A phenylalanine near the C-terminus of the target, a MarR family transcriptional regulator from Comamonadaceae, offered an aromatic landmark in a largely helical site where hydrophobic side chains lay among charged ones.

Target sequence: MTNIESIQKLIPITENALKVRDWERSNLPIEQSALALDLFLVIAYNTIKSKPLTLKLLFHTIDFSEAGIRKHLKRLLADGWCSLEGAEHDKRLRLVVAQPKMLNALTNYSEILKDAFGNKAQTV

The starting design was a 69-residue minibinder: DDEVRELRRLVRSADFSPEDRDIFEDFLDLLEEVESVFAGSDSPEARQLYYLLLRYFRLYLFFAILENS

This is the structural model for those sequences.
Amino acid sequence: MTNIESIQKLIPITENALKVRDWERSNLPIEQSALALDLFLVIAYNTIKSKPLTLKLLFHTIDFSEAGIRKHLKRLLADGWCSLEGAEHDKRLRLVVAQPKMLNALTNYSEILKDAFGNKAQTV
Amino acid sequence: DDEVRELRRLVRSADFSPEDRDIFEDFLDLLEEVESVFAGSDSPEARQLYYLLLRYFRLYLFFAILENS
């Protein structure tokens, strides 16, 4: 197979990947940051599993600096993506909980990824 | 590639339906094909595509695990 033929076979999957990236830029608070994406996903995942994290555990879970995590978390809180909520058994513990805005965005993200890379993307 | 190998191990160890597992295995095969293209051509564009697709595979897998839990 020639190098040109190999590249041409990748055009449909490339177009789908760029569509997802355009959607990300318009709809998610991740600013092309691996830290921001990890933070977004970790908060949402643990809320969905009904085991939201304390701030302490969040800092231990995300492999980035505490300063970087705090910067992005402050923005997520200010823009209503998540909230700090008191733990039921210890009100001094603050749990980072995804708000409906974050969960709705994740539902849409999952759907666009399935549309771009589901059975149709894999058969090309 | 070590990343694709690790992900394939994860897919095979997770409790996915046979249909979902086939989708993920096919996507991993595609990632290997893309990797082969950039290794053979030393193309920065092909390398960027590989890492973008790898990122989206990880996200797709993440959502599939969430749905199974």

All structures and outcomes here were predicted by computation, with no affinity measurements behind them.

That phenylalanine, Phe117, met Phe27 from the binder's second helix and Tyr56 and Tyr60 from its third. The second helix also covered target Leu10 and Ile13, while the third reached across target Leu113 and Tyr109 to Leu41 and Tyr45. Salt bridges joined binder Glu33, Arg55 and Glu67 to target Lys9, Glu24 and Lys114, respectively. Each trial introduced script-chosen mutations into the incumbent, meaning the best binder design up to that point.

## Trial 1: Tyr60Phe/Glu67Asp

The Tyr60Phe/Glu67Asp variant underperformed the starting design in silico. Without its hydroxyl, the ring at binder position 60 kept target Lys114 and Gly118 but exchanged Phe117 for Leu113. Aspartate, a methylene shorter than glutamate, only grazed target Lys114, and the salt bridge disappeared. Either loss could have been responsible, since the mutations came together.

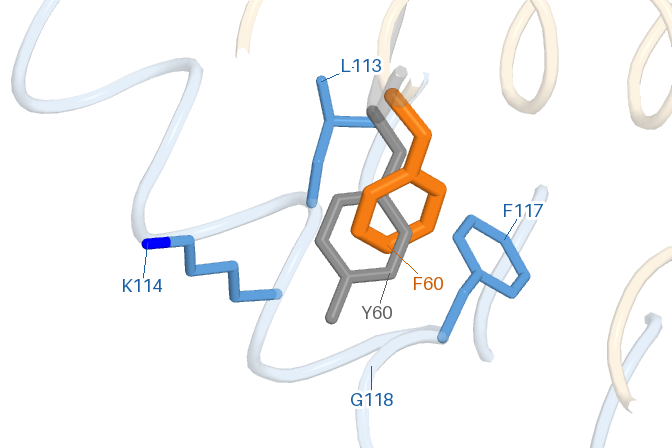
Tyr60Phe beside target Leu113, Lys114, Phe117 and Gly118, with the old side chain in gray, the new one in orange and target residues in blue. The close-ups each come from a single predicted structure, whose polar contacts are dashed; the text follows the consensus of the predictions, so the two can differ.

## Trial 2: Phe63Trp

With Phe63Trp, predicted affinity was much lower. Binder Phe63, on the third helix, had nestled against target Leu106, Tyr109, Ser110 and Leu113. Tryptophan hydrogen-bonded to Ser110 and touched Lys114 but left the hydrophobic part of that patch, and binder Ser69 lost its hydrogen bond to target Lys49. The indole was probably too large to sit where the phenyl ring had.

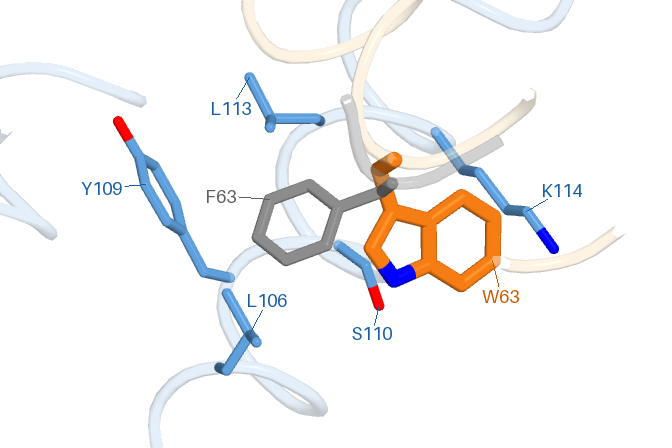
Phe63Trp with target Leu106, Tyr109, Ser110, Leu113 and Lys114.

## Trial 3: Tyr60Arg/Phe62Leu/Phe63Trp/Ser69Glu

The combination Tyr60Arg/Phe62Leu/Phe63Trp/Ser69Glu was computed to be strongly unfavorable. Binder Arg60 gave up target Phe117 and Gly118, Leu62 fell out of contact with target Leu41 and Tyr45, and Trp63 again missed target Tyr109 and Leu113. A new salt bridge from binder Glu69 to target Lys49 apparently could not repay so much lost packing.

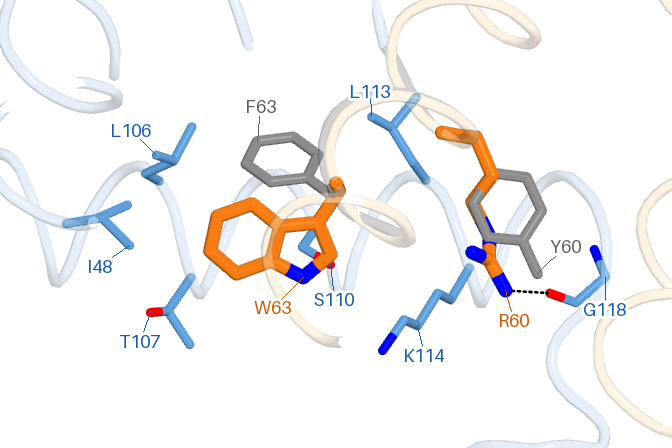
Phe63Trp and Tyr60Arg with target Leu106, Thr107, Ser110, Leu113, Lys114 and Gly118.

## Trial 4: Phe63Leu

Phe63Leu left predicted affinity about the same, and the starting design remained the incumbent. Leucine retained target Leu106, Tyr109 and Ser110, losing only Leu113. This patch therefore seemed to accept a moderately sized hydrophobic side chain whether or not it was aromatic.

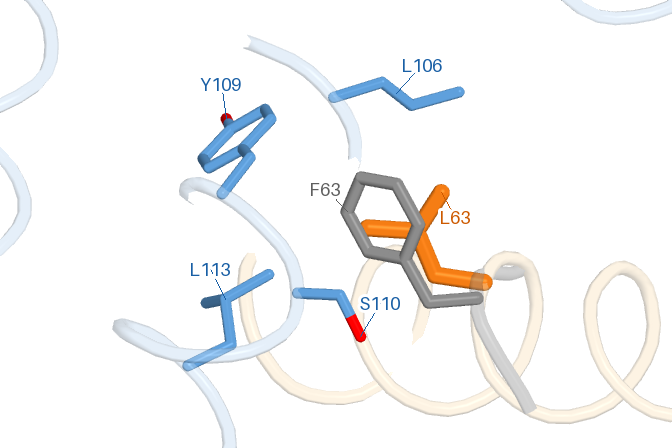
Phe63Leu among target Leu106, Tyr109, Ser110 and Leu113.

## Trial 5: Tyr60Phe/Glu67Arg

By the model, Tyr60Phe/Glu67Arg made the design less likely to bind. Binder Phe60 again traded target Phe117 for Leu113. Arginine at position 67 could not replace the salt bridge to the equally positive target Lys114 and found no lasting partner. As in trial 1, the cost of the missing hydroxyl could not be separated from that of the missing ion pair.

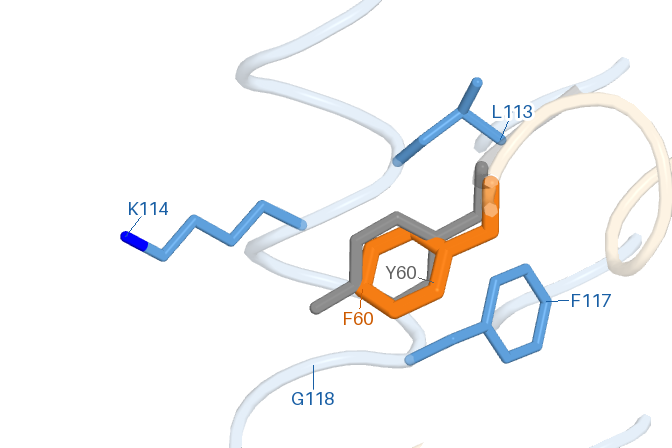
Tyr60Phe near target Leu113, Lys114, Phe117 and Gly118.

## Trial 6: Glu33Leu/Ser41Asp/Leu52Ser/Tyr56Ile

Glu33Leu/Ser41Asp/Leu52Ser/Tyr56Ile underperformed severely in silico. The binder could not be placed reliably on the target, so only the old contacts offered clues. Binder Tyr56 had spanned target Ala17, Val20, Arg21, Glu24, Leu113 and Phe117, while Leu52 had covered target Ala17 and Glu33 had paired with target Lys9. Replacing them together plausibly removed too much support.

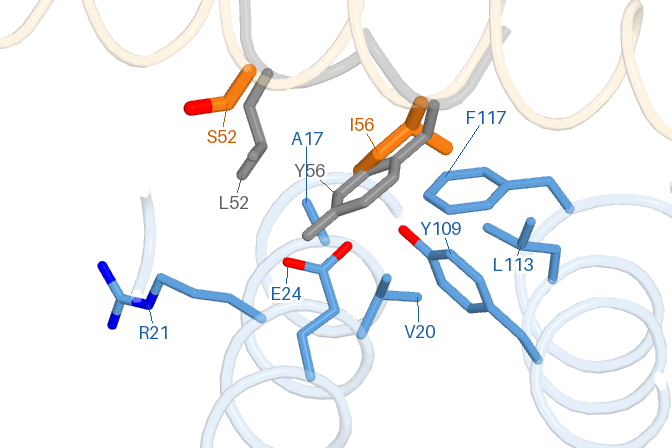
Tyr56Ile and Leu52Ser with target Ala17, Val20, Arg21, Glu24, Leu113 and Phe117.

## Trial 7: Ile23Val/Tyr56His/Leu59Phe/Phe62Val

Predicted affinity was far lower for Ile23Val/Tyr56His/Leu59Phe/Phe62Val, and the modelled complex was too uncertain to reveal new contacts. Smaller residues at binder positions 23, 56 and 62 may have left gaps, while phenylalanine may have crowded the place where Leu59 had met target Leu37, Leu41 and Tyr109. No single mutation could be blamed.

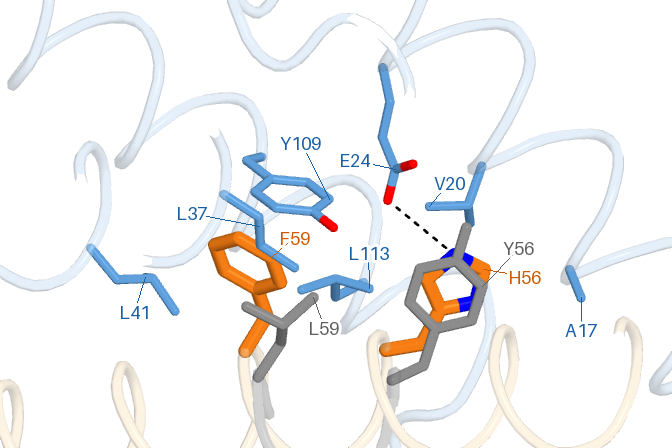
Tyr56His and Leu59Phe with target Ala17, Val20, Glu24, Leu37, Leu41 and Tyr109.

## Trial 8: Tyr56Asp/Phe63Leu

Tyr56Asp/Phe63Leu outperformed the starting design in silico and became the incumbent. Binder Asp56, on the third helix, surrendered the tyrosine's hydrogen bonds and much of its packing, but stayed against target Leu113 and Phe117 and formed a salt bridge with target Arg21, despite the like charge of nearby Glu24. Leu63 sat as in trial 4.

Elsewhere, binder Ile23, Val34 and Val37 gained contact with target Lys114, Ile13 and Leu10, respectively, while some contacts lapsed, including the salt bridge to target Lys9. Because Phe63Leu alone had been neutral, the aspartate was the likelier source of the gain, perhaps through its ion pair and the accompanying shifts.

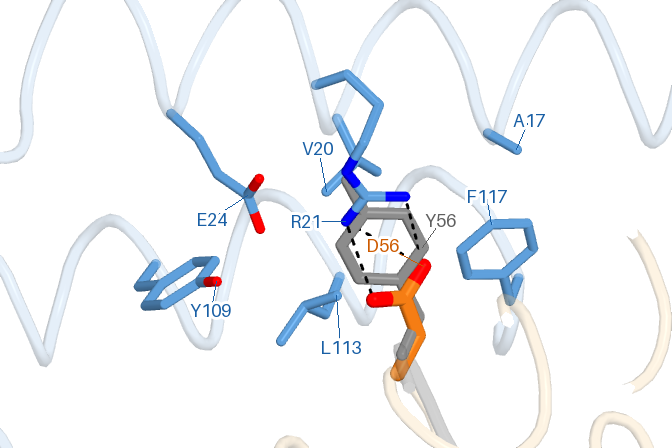
Tyr56Asp among target Ala17, Val20, Arg21, Glu24, Leu113 and Phe117.

## Trial 9: Asp26Ser

Asp26Ser was computed to be favorable and was carried forward. The aspartate on the binder's second helix had only brushed target Gly118 and Lys120, whereas serine settled against Gly118. Binder Leu49 also gained target Ile13, and Tyr60 gained target Ser110. Glycine leaves its backbone exposed, and a small neutral residue probably approached it more easily than a strongly hydrated carboxylate.

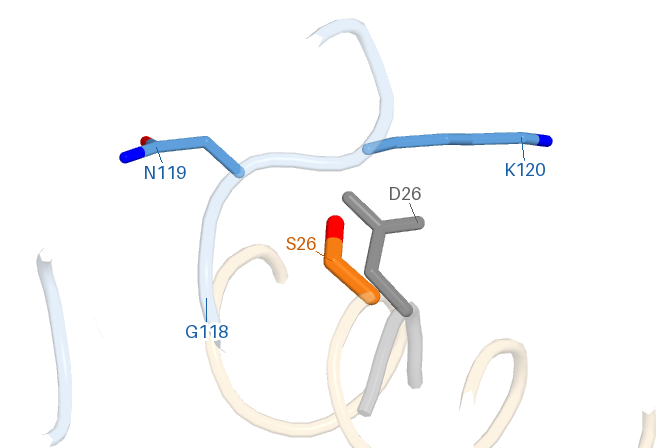
Asp26Ser beside target Gly118, Asn119 and Lys120.

## Trial 10: Val34Ile

After Val34Ile, the design was much less likely to bind, by the model. Valine on the second helix had touched target Leu10 and Ile13, but isoleucine kept only Leu10. Binder Leu30, Val37 and Leu49 also lost target Phe117, Leu10 and Ile13, respectively, although binder Phe38 picked up Leu10. A single added carbon seemed enough to disturb a closely fitted region.

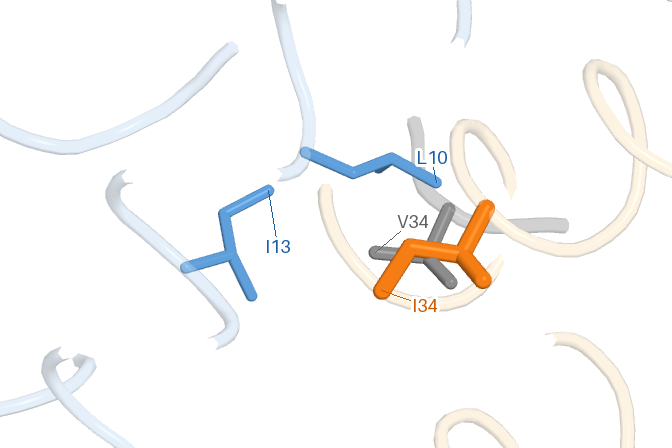
Val34Ile with target Leu10 and Ile13.

## Trial 11: Ile23Phe

Ile23Phe underperformed the incumbent by a wide margin in silico. The ring kept the isoleucine's contact with target Lys114 and added Phe117 and Gly118, while binder Leu30 lost its hold on Phe117. The larger side chain may have displaced a useful neighbor, but the contacts did not explain the size of the drop.

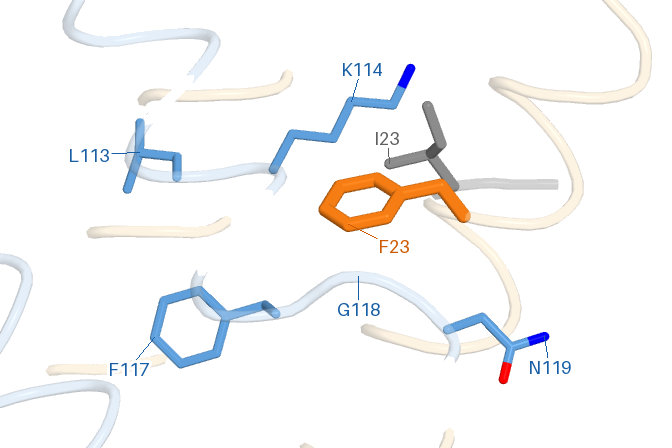
Ile23Phe near target Leu113, Lys114, Phe117, Gly118 and Asn119.

## Trial 12: Ser26Pro

Ser26Pro was computed to be roughly neutral, so serine stayed. Proline rested on target Gly118 and Lys120, and binder Leu30 gained target Thr123. Although proline often strains a helix, its tolerance here fitted the idea that this position suited a compact, uncharged residue.

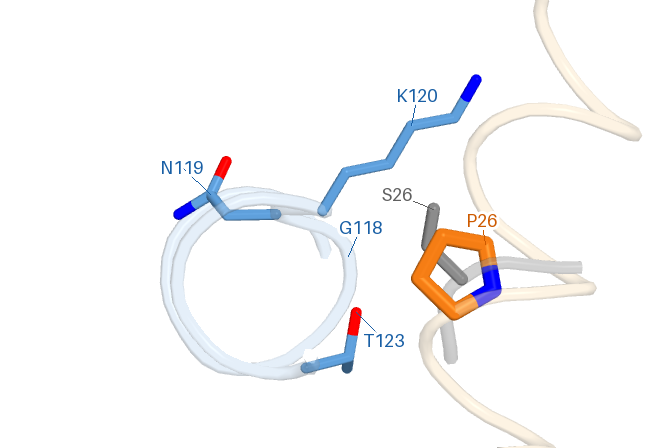
Ser26Pro with target Gly118, Asn119, Lys120 and Thr123.

## Trial 13: Phe27Leu/Leu30Tyr/Val37Tyr/Arg55Gln

Phe27Leu/Leu30Tyr/Val37Tyr/Arg55Gln gave sharply lower predicted affinity. Binder Leu27 still reached target Phe117, but Tyr30 moved off that ring toward target Leu10, which Tyr37 no longer touched. Binder Gln55 lost the arginine's salt bridge with target Glu24. Crowding along the second helix and the missing ion pair were both plausible causes.

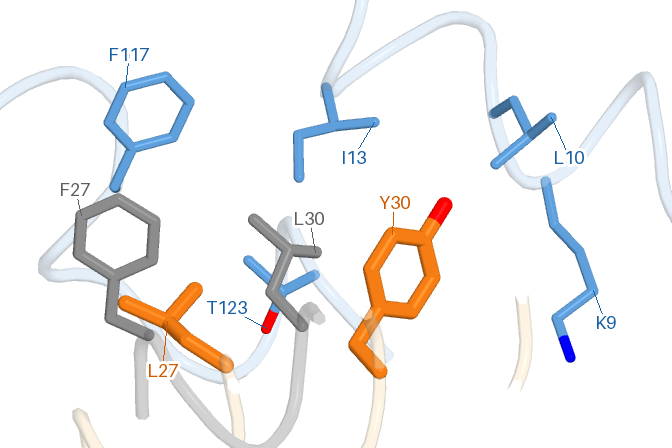
Leu30Tyr and Phe27Leu with target Lys9, Leu10, Ile13, Phe117 and Thr123.

## Trial 14: Asp56Tyr/Leu59Ile

The Asp56Tyr/Leu59Ile variant was about as likely to bind as the incumbent, by the model, and was not kept. Tyrosine exchanged the salt bridge with target Arg21 for packing on Val20 and a hydrogen bond to Glu24. Binder Ile59 held target Tyr109 and Leu113 while swapping Leu41 for Leu37. Aspartate's apparent advantage in trial 8 thus seemed to depend on the surrounding sequence, or else isoleucine offset its loss.

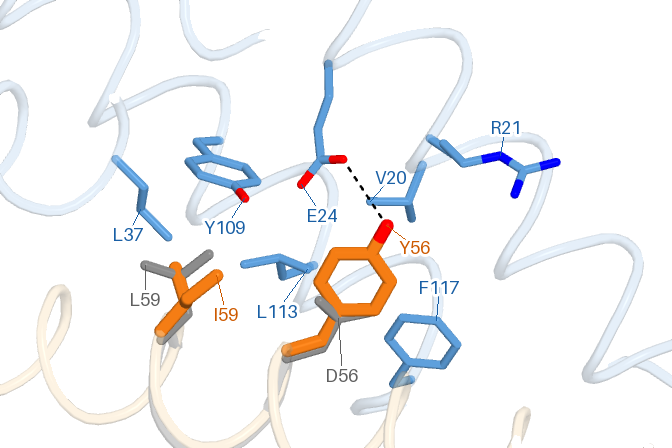
Asp56Tyr and Leu59Ile among target Val20, Arg21, Glu24, Leu37, Tyr109 and Leu113.

## Trial 15: Ile23Glu/Phe27Val/Val37Ser/Phe62Leu

Together, Ile23Glu/Phe27Val/Val37Ser/Phe62Leu were computed to be unfavorable. Binder Val27 kept target Phe117, but Glu23 scarcely reached target Lys114 despite their opposite charges. Binder Ser37 lost target Leu10, and Leu62 again lost target Leu41 and Tyr45. Thinner hydrophobic packing probably outweighed the gains elsewhere, which included a restored salt bridge to target Lys9.

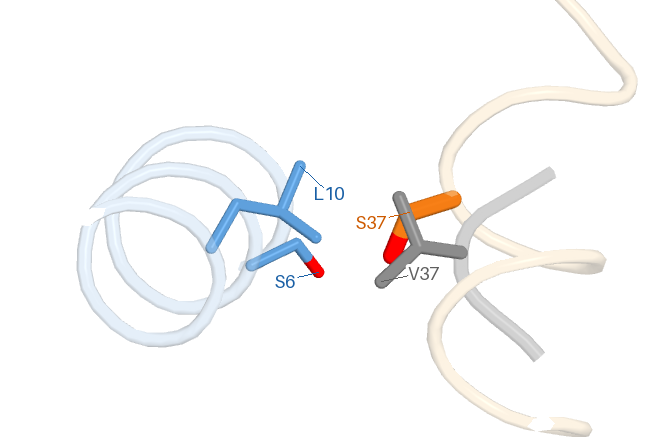
Val37Ser beside target Ser6 and Leu10.

## Trial 16: Leu30Gln/Gly40Glu/Ser41Thr/Leu59Val

Predicted affinity was higher with Leu30Gln/Gly40Glu/Ser41Thr/Leu59Val, and this variant became the incumbent. Binder Gln30 preserved the leucine's packing on target Ile13 and Phe117 and added a hydrogen bond to the Phe117 backbone, which binder Ser26 now also bonded. Farther along the second helix, Glu40 hydrogen-bonded to target Ser6, where glycine had made no lasting contact, and Thr41 sat more closely against target Asn3.

On the third helix, Val59 lost target Leu41 but kept Tyr109 and Leu113, and binder Arg55 gained a hydrogen bond to Tyr109. The set probably benefited from adding polar contacts while retaining most of the packing, though no mutation was tested alone.

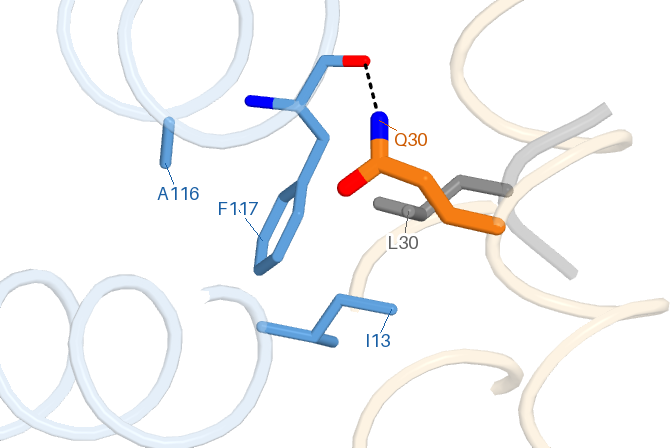
Leu30Gln with target Ile13, Ala116 and Phe117.

## Trial 17: Leu52Thr/Leu53Val

In silico, Leu52Thr/Leu53Val performed on a par with the incumbent, which stayed in place. Binder Thr52 only skimmed target Arg21, where leucine had packed, and Val53 kept target Phe117 but lost Ile13. A hydrogen bond from binder Glu67 to target Ser110 also disappeared. These third-helix positions seemed to tolerate some trimming.

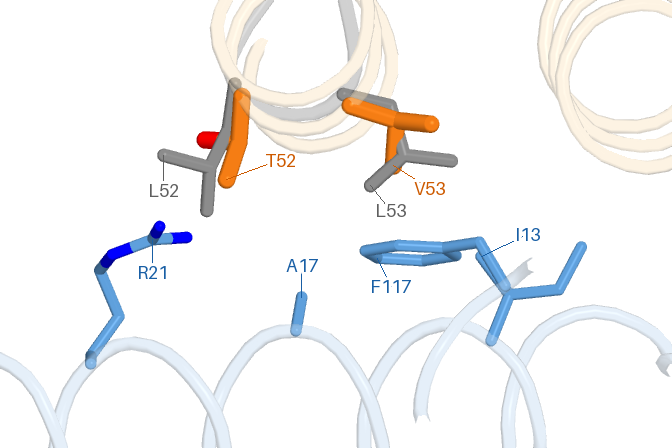
Leu53Val and Leu52Thr near target Ile13, Ala17, Arg21 and Phe117.

## Trial 18: Val37Ile

Val37Ile made little difference to predicted affinity and was not adopted. Isoleucine retained target Ser6 and Leu10 but lost Ile7. The same substitution had been very costly at binder position 34, a helical turn away, which suggested that position 37 had more room.

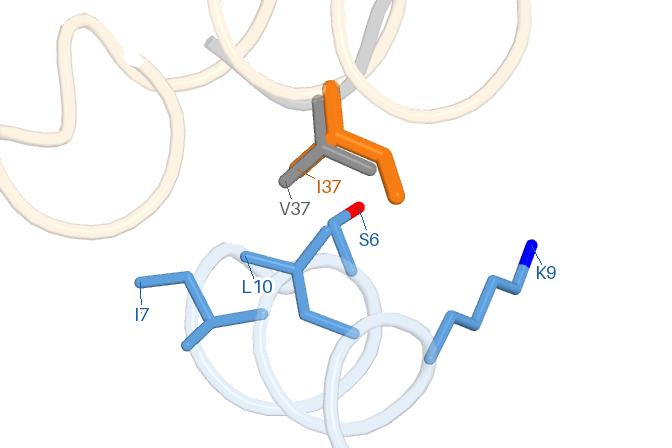
Val37Ile with target Ser6, Ile7, Lys9 and Leu10.

## The final design

The best design was the incumbent from trial 16, carrying Asp26Ser/Leu30Gln/Gly40Glu/Ser41Thr/Tyr56Asp/Leu59Val/Phe63Leu. It far outperformed the starting design in silico, and its interface was predicted with confidence.

Final sequence: DDEVRELRRLVRSADFSPEDRDIFESFLDQLEEVESVFAETDSPEARQLYYLLLRDFRVYLFLAILENS

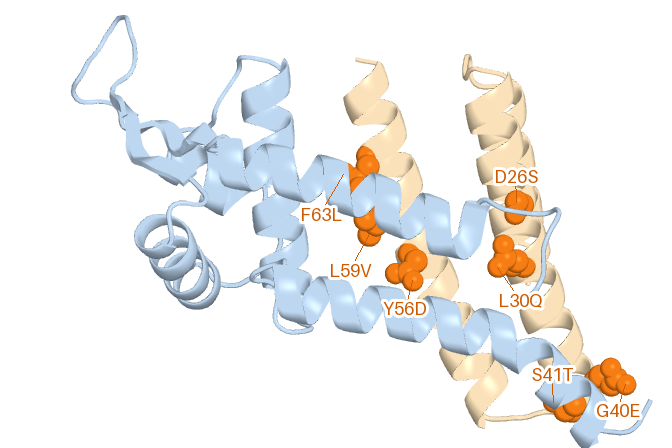
The whole final complex, with the target in pale blue, the binder in pale orange and the side chains that differ from the start as orange spheres.

## What the predictions favored

The predictions favored a closely fitted hydrophobic face built from two binder helices. On the third helix, this meant an aliphatic residue at 59 against target Tyr109 and Leu113, phenylalanine at 62 against target Leu41 and Tyr45, and leucine or phenylalanine at 63 against target Leu106 and Tyr109. Binder Phe27 and Leu53 covered target Phe117, while valine at 34 and valine or isoleucine at 37 covered target Leu10.

Polar residues were favored where they had a partner. Binder Asp56 and Arg55 complemented target Arg21 and Glu24, although tyrosine was also workable at 56. A small neutral residue suited binder position 26 beside target Gly118. As part of a group, binder Gln30 and Glu40 supplied hydrogen bonds to the target's Phe117 backbone and Ser6. Binder Tyr60 and Glu67 were best retained, though their separate contributions remained unresolved.

The clearest thing to avoid was added bulk at binder positions 23, 34 and 63, where phenylalanine, isoleucine and tryptophan, respectively, each lowered predicted affinity greatly. Variants that shortened binder Phe62 also fared poorly, always alongside other mutations. Overall, the predictions favored side chains that added hydrogen bonds or ion pairs while leaving the packing around target Leu10, Ile13, Tyr109 and Phe117 intact.